# Tuning a minibinder against a DUF6378 protein

The surface this binder covered was mostly helical, with a greasy middle of methionine, alanine and isoleucine. A tyrosine and a pair of arginines lay toward one end, and aspartates from a helix and a nearby loop formed an acidic edge. It belonged to a DUF6378 domain-containing protein from Actinomycetota.

Target sequence: MSETILQEAQRLVHGDRQGDYGHPYDDYTRTGRMWGAILDGWLRQQPGFAHIPPVPDVDPCVGTLLMAAVKISRQVNRPKRDNMTDLAGYAECTQMCVERAAELEARDG

Starting minibinder, 94 residues long: SLSFFSNPEFDSRLLSGVLEGPIFYLQRGNEEAFEEQLDDAVEALMLAGLVPEDEETYKEVKEELKELVEKLVEKYPGLDDLEIAKSATEIYKS

Modelled complex:
């Protein structure tokens, strides 16, 4: 049989995906700025939220978990192998972001 | 014309946020990722309520965004993507 979802996720995260987008910490830091801006604008339009403090950028460790949540939701709606491969991939990306963030914090110390 | 991005309701933080990704990949010659980042940026503008959700508008805004990013990268050689993205907001505020 072909690859397991874990083998496929490993190959995609550390091979094809990282080659195209670089390290997930850097990629999701950029994306997190965009997401923070969206959330800030959206929340200010909600009743009672017009005067909140600026919404922070979405942390890479959170953003990768948000993507994982999308795959869980899709799997509940309609099972597909790719949802599980992607879920495993986002778990790996989340941990890579956690480790990179810790590395960067230690370097600034 | 880049009239869509001149809208005074267009948040400068949102403009910077949607430009950074496309700038990063254009600077590095990654055409496939650049095109994907342009799509992501237009979708973000649609989610923010700044771009109507229809196919013709999507295509027009994507082309305007692409032209803007190309001009910015050409105008500011040597600056990183975040610096360029922030400089764009000053252009549209003046």
């Amino acid at each position: 049989m072909s690859e397991t979802i874990l083998q496929e996720a490993q190959r995609l995260v550390h091979g094809d995906r990282q080659g195209d987008y670089g390290h997930p910490y850097d990629d999701y830091t950029r994306t997190g700025r965009m997401w923070g801006a969206i959330l800030d604008g959206w929340l200010r339009q909600q009743p009672g939220f017009a005067h909140i403090p600026p919404v922070p950028d979405v942390d890479p460790c959170v953003g990768t978990l948000l993507m994982a949540a999308v795959k869980i939701s899709r799997q509940v709606n309609r099972p597909k192998r790719d949802n599980m491969t992607d879920l495993a991939g986002y778990a790996e990306c989340t941990q890579m972001c956690v480790e990179r963030a810790a590395e960067l914090e230690a370097r600034d110390g | 014309s880049l009239s869509f991005f001149s809208n005074p309701e267009f948040d400068s933080r949102l403009l910077s946020g949607v430009l950074e990704g496309p700038i990063f990949y254009l600077q590095r010659g990654n055409e496939e990722a650049f095109e994907e980042q342009l799509d992501d940026a237009v979708e973000a503008l649609m989610l923010a309520g700044l771009v109507p959700e229809d196919e013709e508008t999507y295509k027009e805004v994507k082309e305007e965004l692409k032209e803007l990013v190309e001009k910015l990268v050409e105008k500011y050689p040597g600056l990183d993507d975040l610096e360029i993205a922030k400089s764009a907001t000053e252009i549209y505020k003046s």

Every structure and binding effect described here was computed, and none was measured. A script chose the substitutions, and each mutant was compared with its parent, the best design up to that point. Substitutions always refer to the binder, and target residues are identified as such.

1. L14F enlarged a leucine in the binder's first helix that rested on target A37. The mutant ranked far lower than its parent, the starting design, and was dropped. It could not be placed on the target with confidence, so its contacts were unknown. Alanine lets a neighboring helix come close, and a rigid phenyl ring may have been too bulky for the gap.

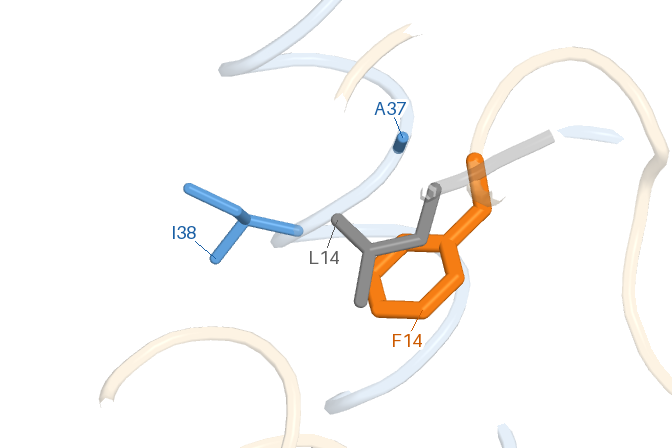
L14F beside target A37 and I38, with the old side chain in gray, the new one in orange and target residues in blue. These views use one predicted model apiece and draw its polar contacts as dashes; the text goes by what most predictions agree on, which may be fewer bonds.

2. G17Y+V18R+Y25E+Q37V altered the first two helices. G17 had grazed target M34, V18 had packed against it, and Q37 had just reached target Y21. Binder Y25 had leaned on that same tyrosine, hydrogen bonding to its backbone and to target R30. The set was predicted to be very harmful and was discarded. No reliable arrangement of the complex emerged. Putting charges where valine and tyrosine had packed was a plausible cause, though no single substitution could be blamed.

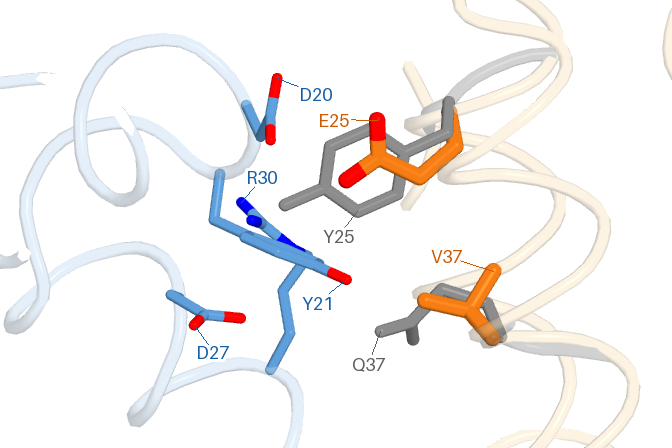
Y25E and Q37V, overlaid on the parent's pose, with target D20, Y21, D27 and R30.

3. V18M+E36Y replaced the valine lying against target M34 and a second-helix glutamate that hydrogen bonded to target Y21. This pair ranked lower, so the parent stayed. The mutant's position on the target was uncertain. Methionine kept position 18 greasy but lengthened it, while tyrosine removed a charged hydrogen bond acceptor, and either could have disturbed the fit.

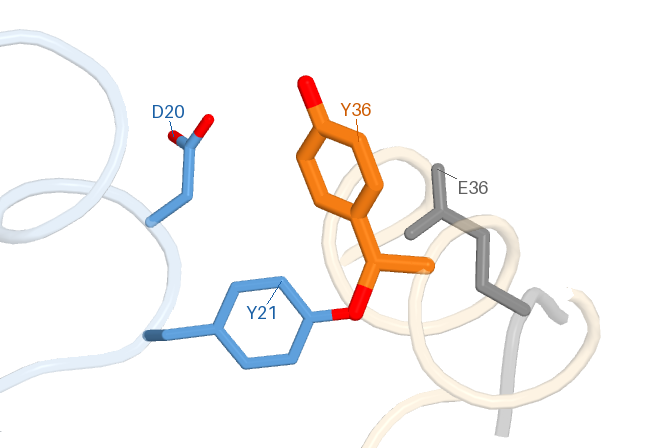
E36Y near target D20 and Y21.

4. R13K+E20Y+Y25R+A44G reached across the site. R13 had lain over target G36 and A37, formed salt bridges with target D40 and D57, and hydrogen bonded to the backbone of target V55. E20 had rested on target R30 and R33, pairing with the charge of R33. Y25 had engaged target Y21 and R30, and A44, in the second helix, had touched target M34 and I38. The combination was predicted to weaken binding greatly and was set aside. With no dependable structure, the reasons were guesses: lysine cannot reproduce arginine's fan of hydrogen bonds, tyrosine cannot form a salt bridge, R25 might repel target R30, and glycine tends to loosen helices.

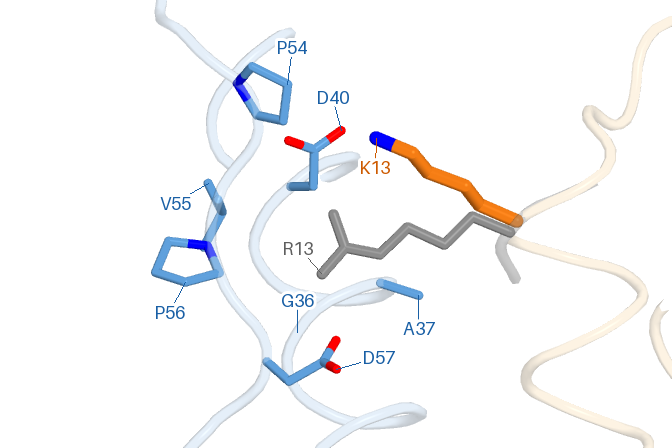
R13K, overlaid on the parent's pose, with target G36, A37, D40 and P54 through D57.

5. E56K+D81Q exchanged two acidic residues. E56, in the third helix, had no lasting contact with the target, while D81, in the fourth, only brushed target R30. The mutant ranked higher and became the parent. Q81 now packed against target R30, and K56 still made no steady contact. Glutamine's extra length may have helped it lie along the arginine, but the pair also made the binder less negative, and these effects were not separated.

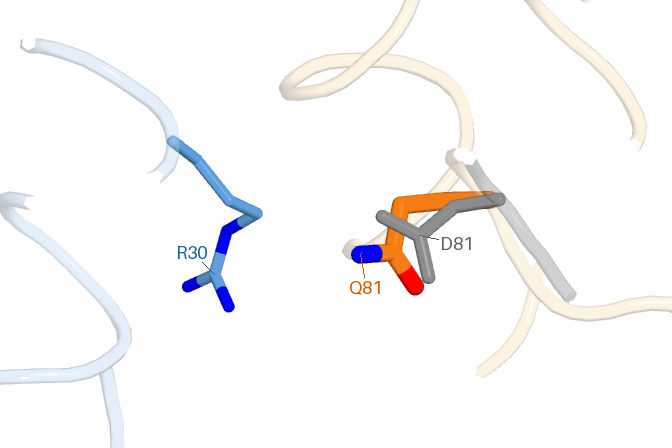
D81Q next to target R30.

6. L14S+F24D+Y25L+A48D changed first-helix residues that had met target A37 (L14), R30 (F24), and both Y21 and R30 (Y25), plus a second-helix alanine at the fringe of target Q45. Together they were predicted to destabilize the complex severely, and none was kept. No convincing binding mode was found. Trading nonpolar side chains for serine and aspartate, and losing both aromatic rings, probably removed too much packing surface.

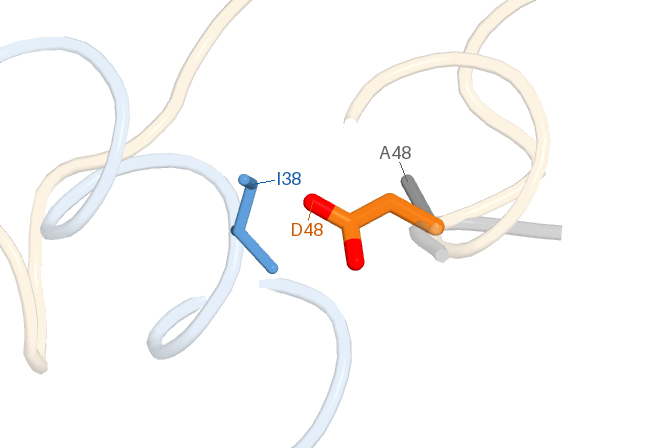
A48D, overlaid on the parent's pose, with target I38.

7. E36S shortened the glutamate that hydrogen bonded to target Y21. On its own, it ranked far lower and was rejected. The binder's placement became unreliable. Serine can hydrogen bond too, but it probably lacked the reach or charge needed here. That reading also fitted mutant 3, in which this carboxylate had likewise been removed.

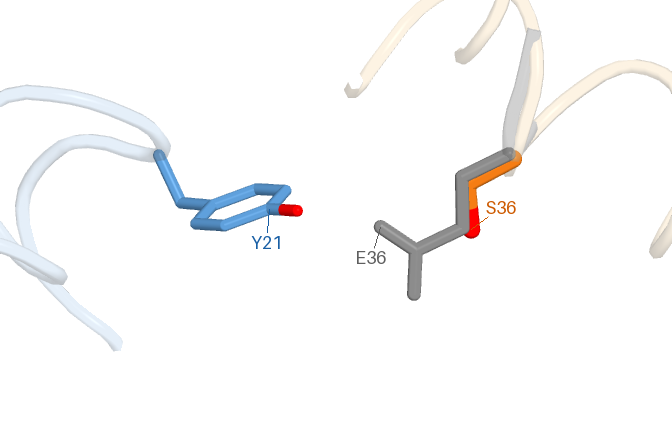
E36S, overlaid on the parent's pose, with target Y21.

8. F24V put a small, branched side chain in place of the first-helix ring lying against target R30. The prediction was for much weaker binding, and F24 stayed. There was no trustworthy complex to inspect. An aromatic face makes a good partner for arginine's flat, positive end, and valine, which is also less suited to helices, likely could not stand in for it.

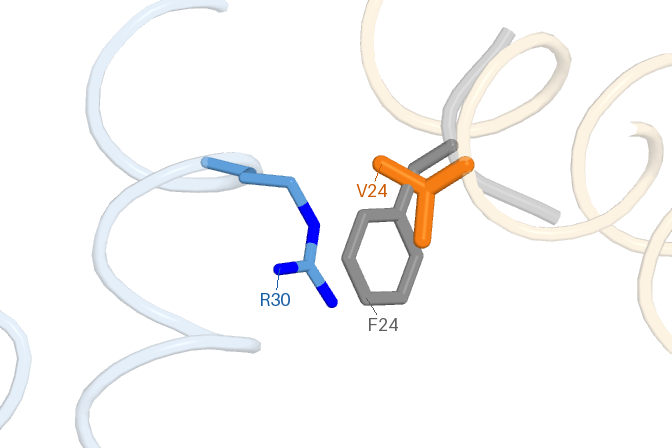
F24V, overlaid on the parent's pose, with target R30.

9. G21N added a side chain at a first-helix position that had made no consistent target contact. It was predicted to be helpful and was carried forward. N21 hydrogen bonded to target R30 and T31 and also packed against R30. Glycine had apparently left room beside these polar groups, and asparagine's small amide, able both to donate and to accept hydrogen bonds, seemed to suit the space.

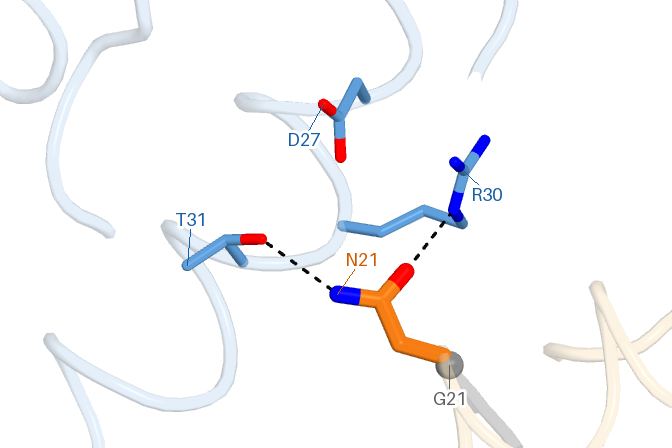
G21N among target D27, R30 and T31.

10. A44L enlarged a second-helix alanine that, in this parent, touched target M34. The substitution was predicted to stabilize the complex, making this mutant the new parent. L44 reached both M34 and I38 on the target. Nearby, binder L45 and L50 gained contact with target I38, and A48 with target W42. In exchange, V18 left target M34, and R13 and N30 lost hydrogen bonds to the target backbone at G36 and D20, respectively. Fuller coverage of the greasy patch probably outweighed those losses.

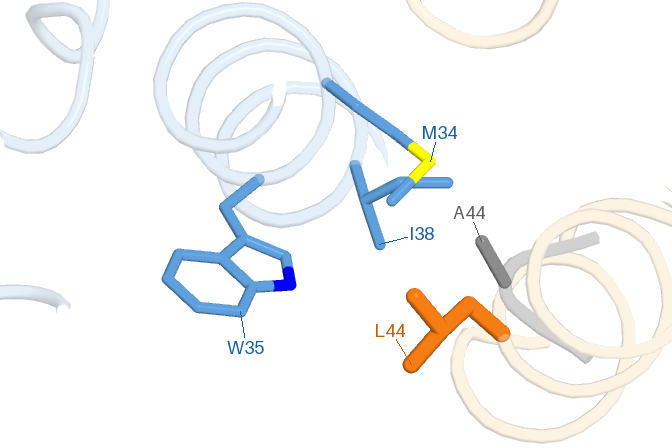
A44L with target M34, W35 and I38.

11. Q37L made a second-helix glutamine nonpolar, at a position with no steady target contact in the parent. It ranked far lower and was not retained. L37 made no steady contact either, but the binder shifted. L14 and L45 came off target I38 and A48 off target W42, while F4 met target G41 and V18 returned to target M34. Direct contacts did not explain the result; the substitution may have changed how the binder's own helices sat together.

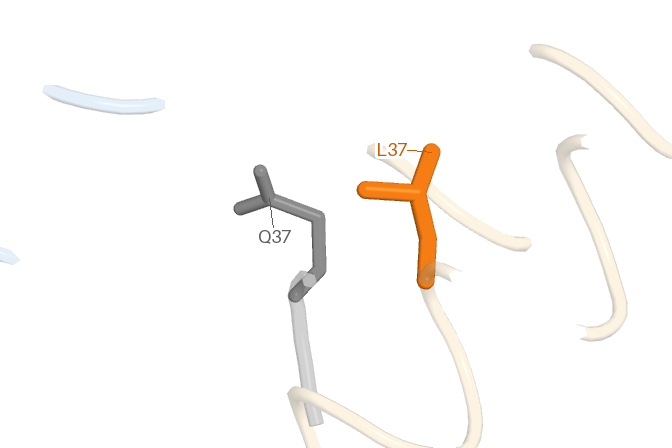
Q37L, with no target residue close enough to be drawn.

12. Y25F+L47G+E53K+L82R mixed contacting and noncontacting positions. By now Y25 simply packed against target Y21, and L82, in the fourth helix, lay on target R33. Neither L47 in the second helix nor E53 in a loop had a steady target partner. The set was predicted to strengthen binding, and all of it passed into the parent. F25 kept the contact with target Y21, suggesting that the hydroxyl was dispensable. R82 still packed against target R33, despite bringing like charges together. These contacts offered no clear explanation for the gain, and no one substitution could take the credit.

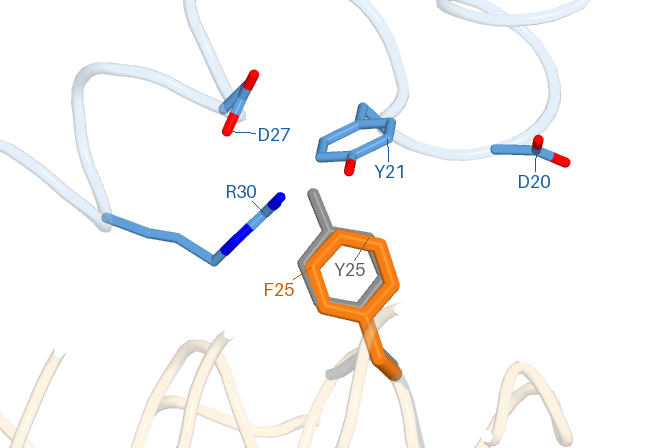
Y25F with target D20, Y21, D27 and R30.

13. L45A trimmed a second-helix leucine that sat against target I38. This was predicted to be strongly harmful, so the leucine remained. A45 had no stable target contact, and the binder moved: L14 lost target I38, L44 lost target M34, and N21 lost its hydrogen bond to target T31. New contacts from F10, V18 and F25, to target G41, M34 and D20 respectively, did not make up for it. L45 appeared to help seat the whole interface.

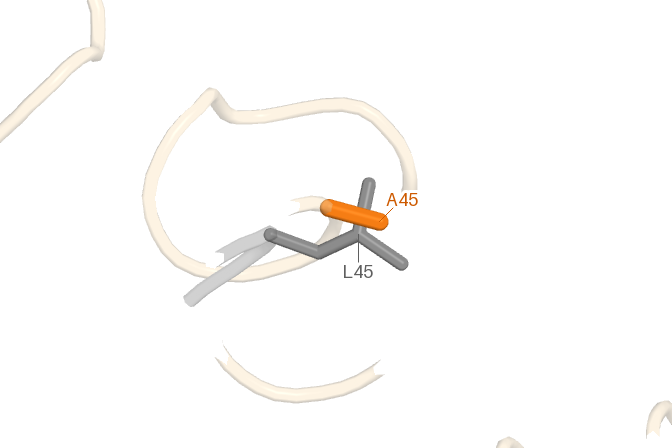
L45A, with the parent overlaid on the mutant's pose and no target residue close enough to be drawn.

14. E20Y+E36G+L45I+R82N touched three helices. E20 had packed against target R30 and R33 and formed a salt bridge with the latter, which R82 also lay against. E36 now only skimmed target Y21, and L45 rested on target I38. The mutant fell far below the parent in rank and was abandoned. Its docking was too uncertain to read. Losing the salt bridge, as in mutant 4, may have mattered, but so might a glycine within a helix or the altered branching at position 45.

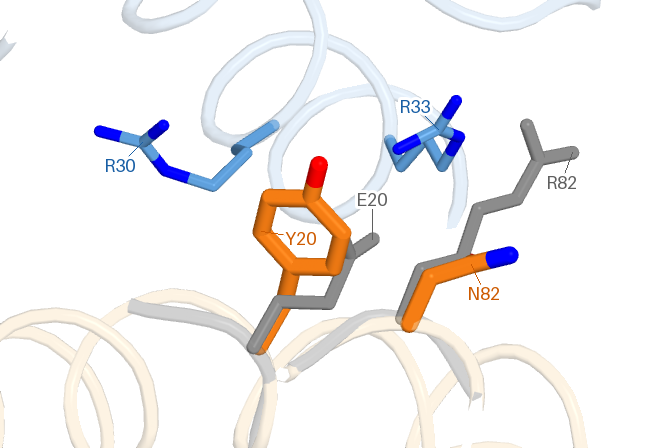
E20Y and R82N, overlaid on the parent's pose, with target R30 and R33.

15. R13M+N21W replaced the arginine that bridged to target D40 and D57 and bonded to the target's V55 backbone, along with the asparagine bonded to target R30 and T31. A large loss of binding was predicted, and the parent was unchanged. The mutant found no well-defined position. Methionine could preserve some of arginine's packing but not its salt bridges, and tryptophan was probably too large for the polar niche. Either might have been enough.

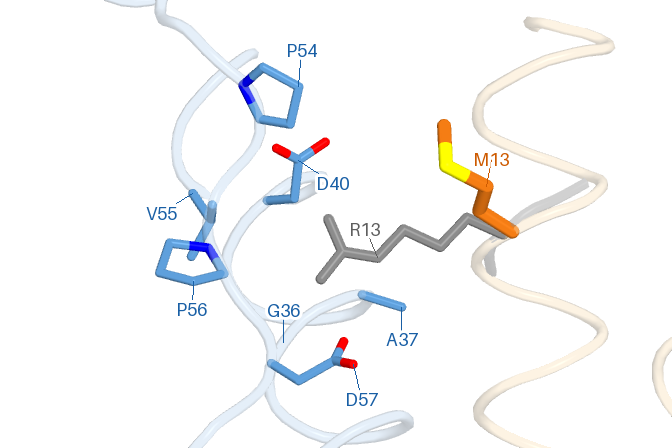
R13M, overlaid on the parent's pose, with target G36, A37, D40 and P54 through D57.

16. N21D turned the amide that hydrogen bonded to target R30 and T31 into a carboxylate of nearly the same shape. It was predicted to destabilize the complex greatly and was not adopted. No credible structure showed why. An acid beside target R30 might look attractive, but aspartate lacks asparagine's hydrogen bond donor, costs more to remove from water, and may have been repelled by target D27.

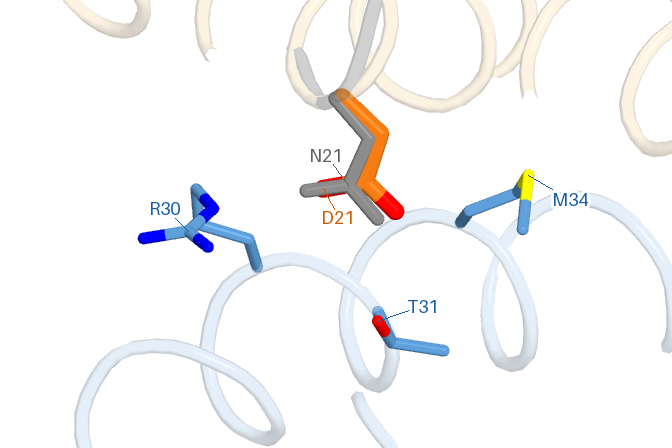
N21D, overlaid on the parent's pose, with target R30, T31 and M34.

The best design overall was mutant 12, which carried G21N+Y25F+A44L+L47G+E53K+E56K+D81Q+L82R relative to the start. It ranked far higher than the starting design, and its interface was predicted with confidence.

Final sequence: SLSFFSNPEFDSRLLSGVLENPIFFLQRGNEEAFEEQLDDAVELLMGAGLVPKDEKTYKEVKEELKELVEKLVEKYPGLDQREIAKSATEIYKS

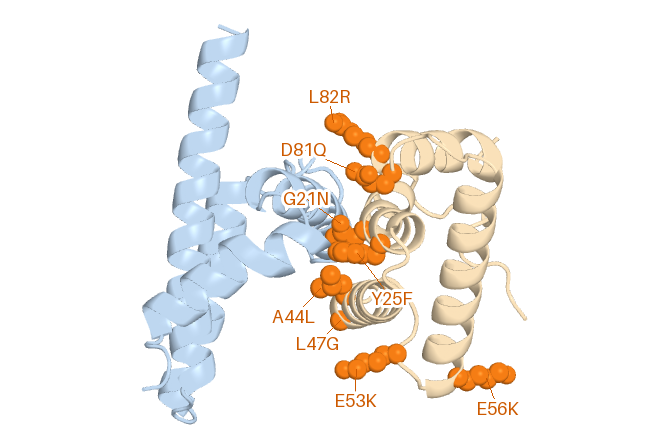
The whole final complex, with the target in pale blue, the binder in pale orange and side chains that differ from the start as orange spheres.

At the center of this site, the predictions favored leucine-sized nonpolar side chains: binder L14 on target A37 and I38, L44 on target M34 and I38, and L45 and L50 also against I38. Beside them, A48 met target W42 and the G49 backbone hydrogen bonded to target Q45. Toward the other end, they favored aromatic rings at binder positions 24 and 25, against target R30 and Y21, and a small neutral amide at position 21 for target R30 and T31.

The favored designs also kept complementary charges, with R13 facing target D40 and D57 and E20 facing target R33, although these were only ever changed alongside other positions. The same caution applied to Q81 and R82, which lay along the target's arginines.

The clearest things to avoid, according to the predictions, were a phenyl ring at binder position 14, a small side chain at 24 or 45, and an acid at 21. They also favored leaving E36 and Q37 alone: neither was prominent in the final interface, yet a single substitution at either had been enough to rank a mutant far lower.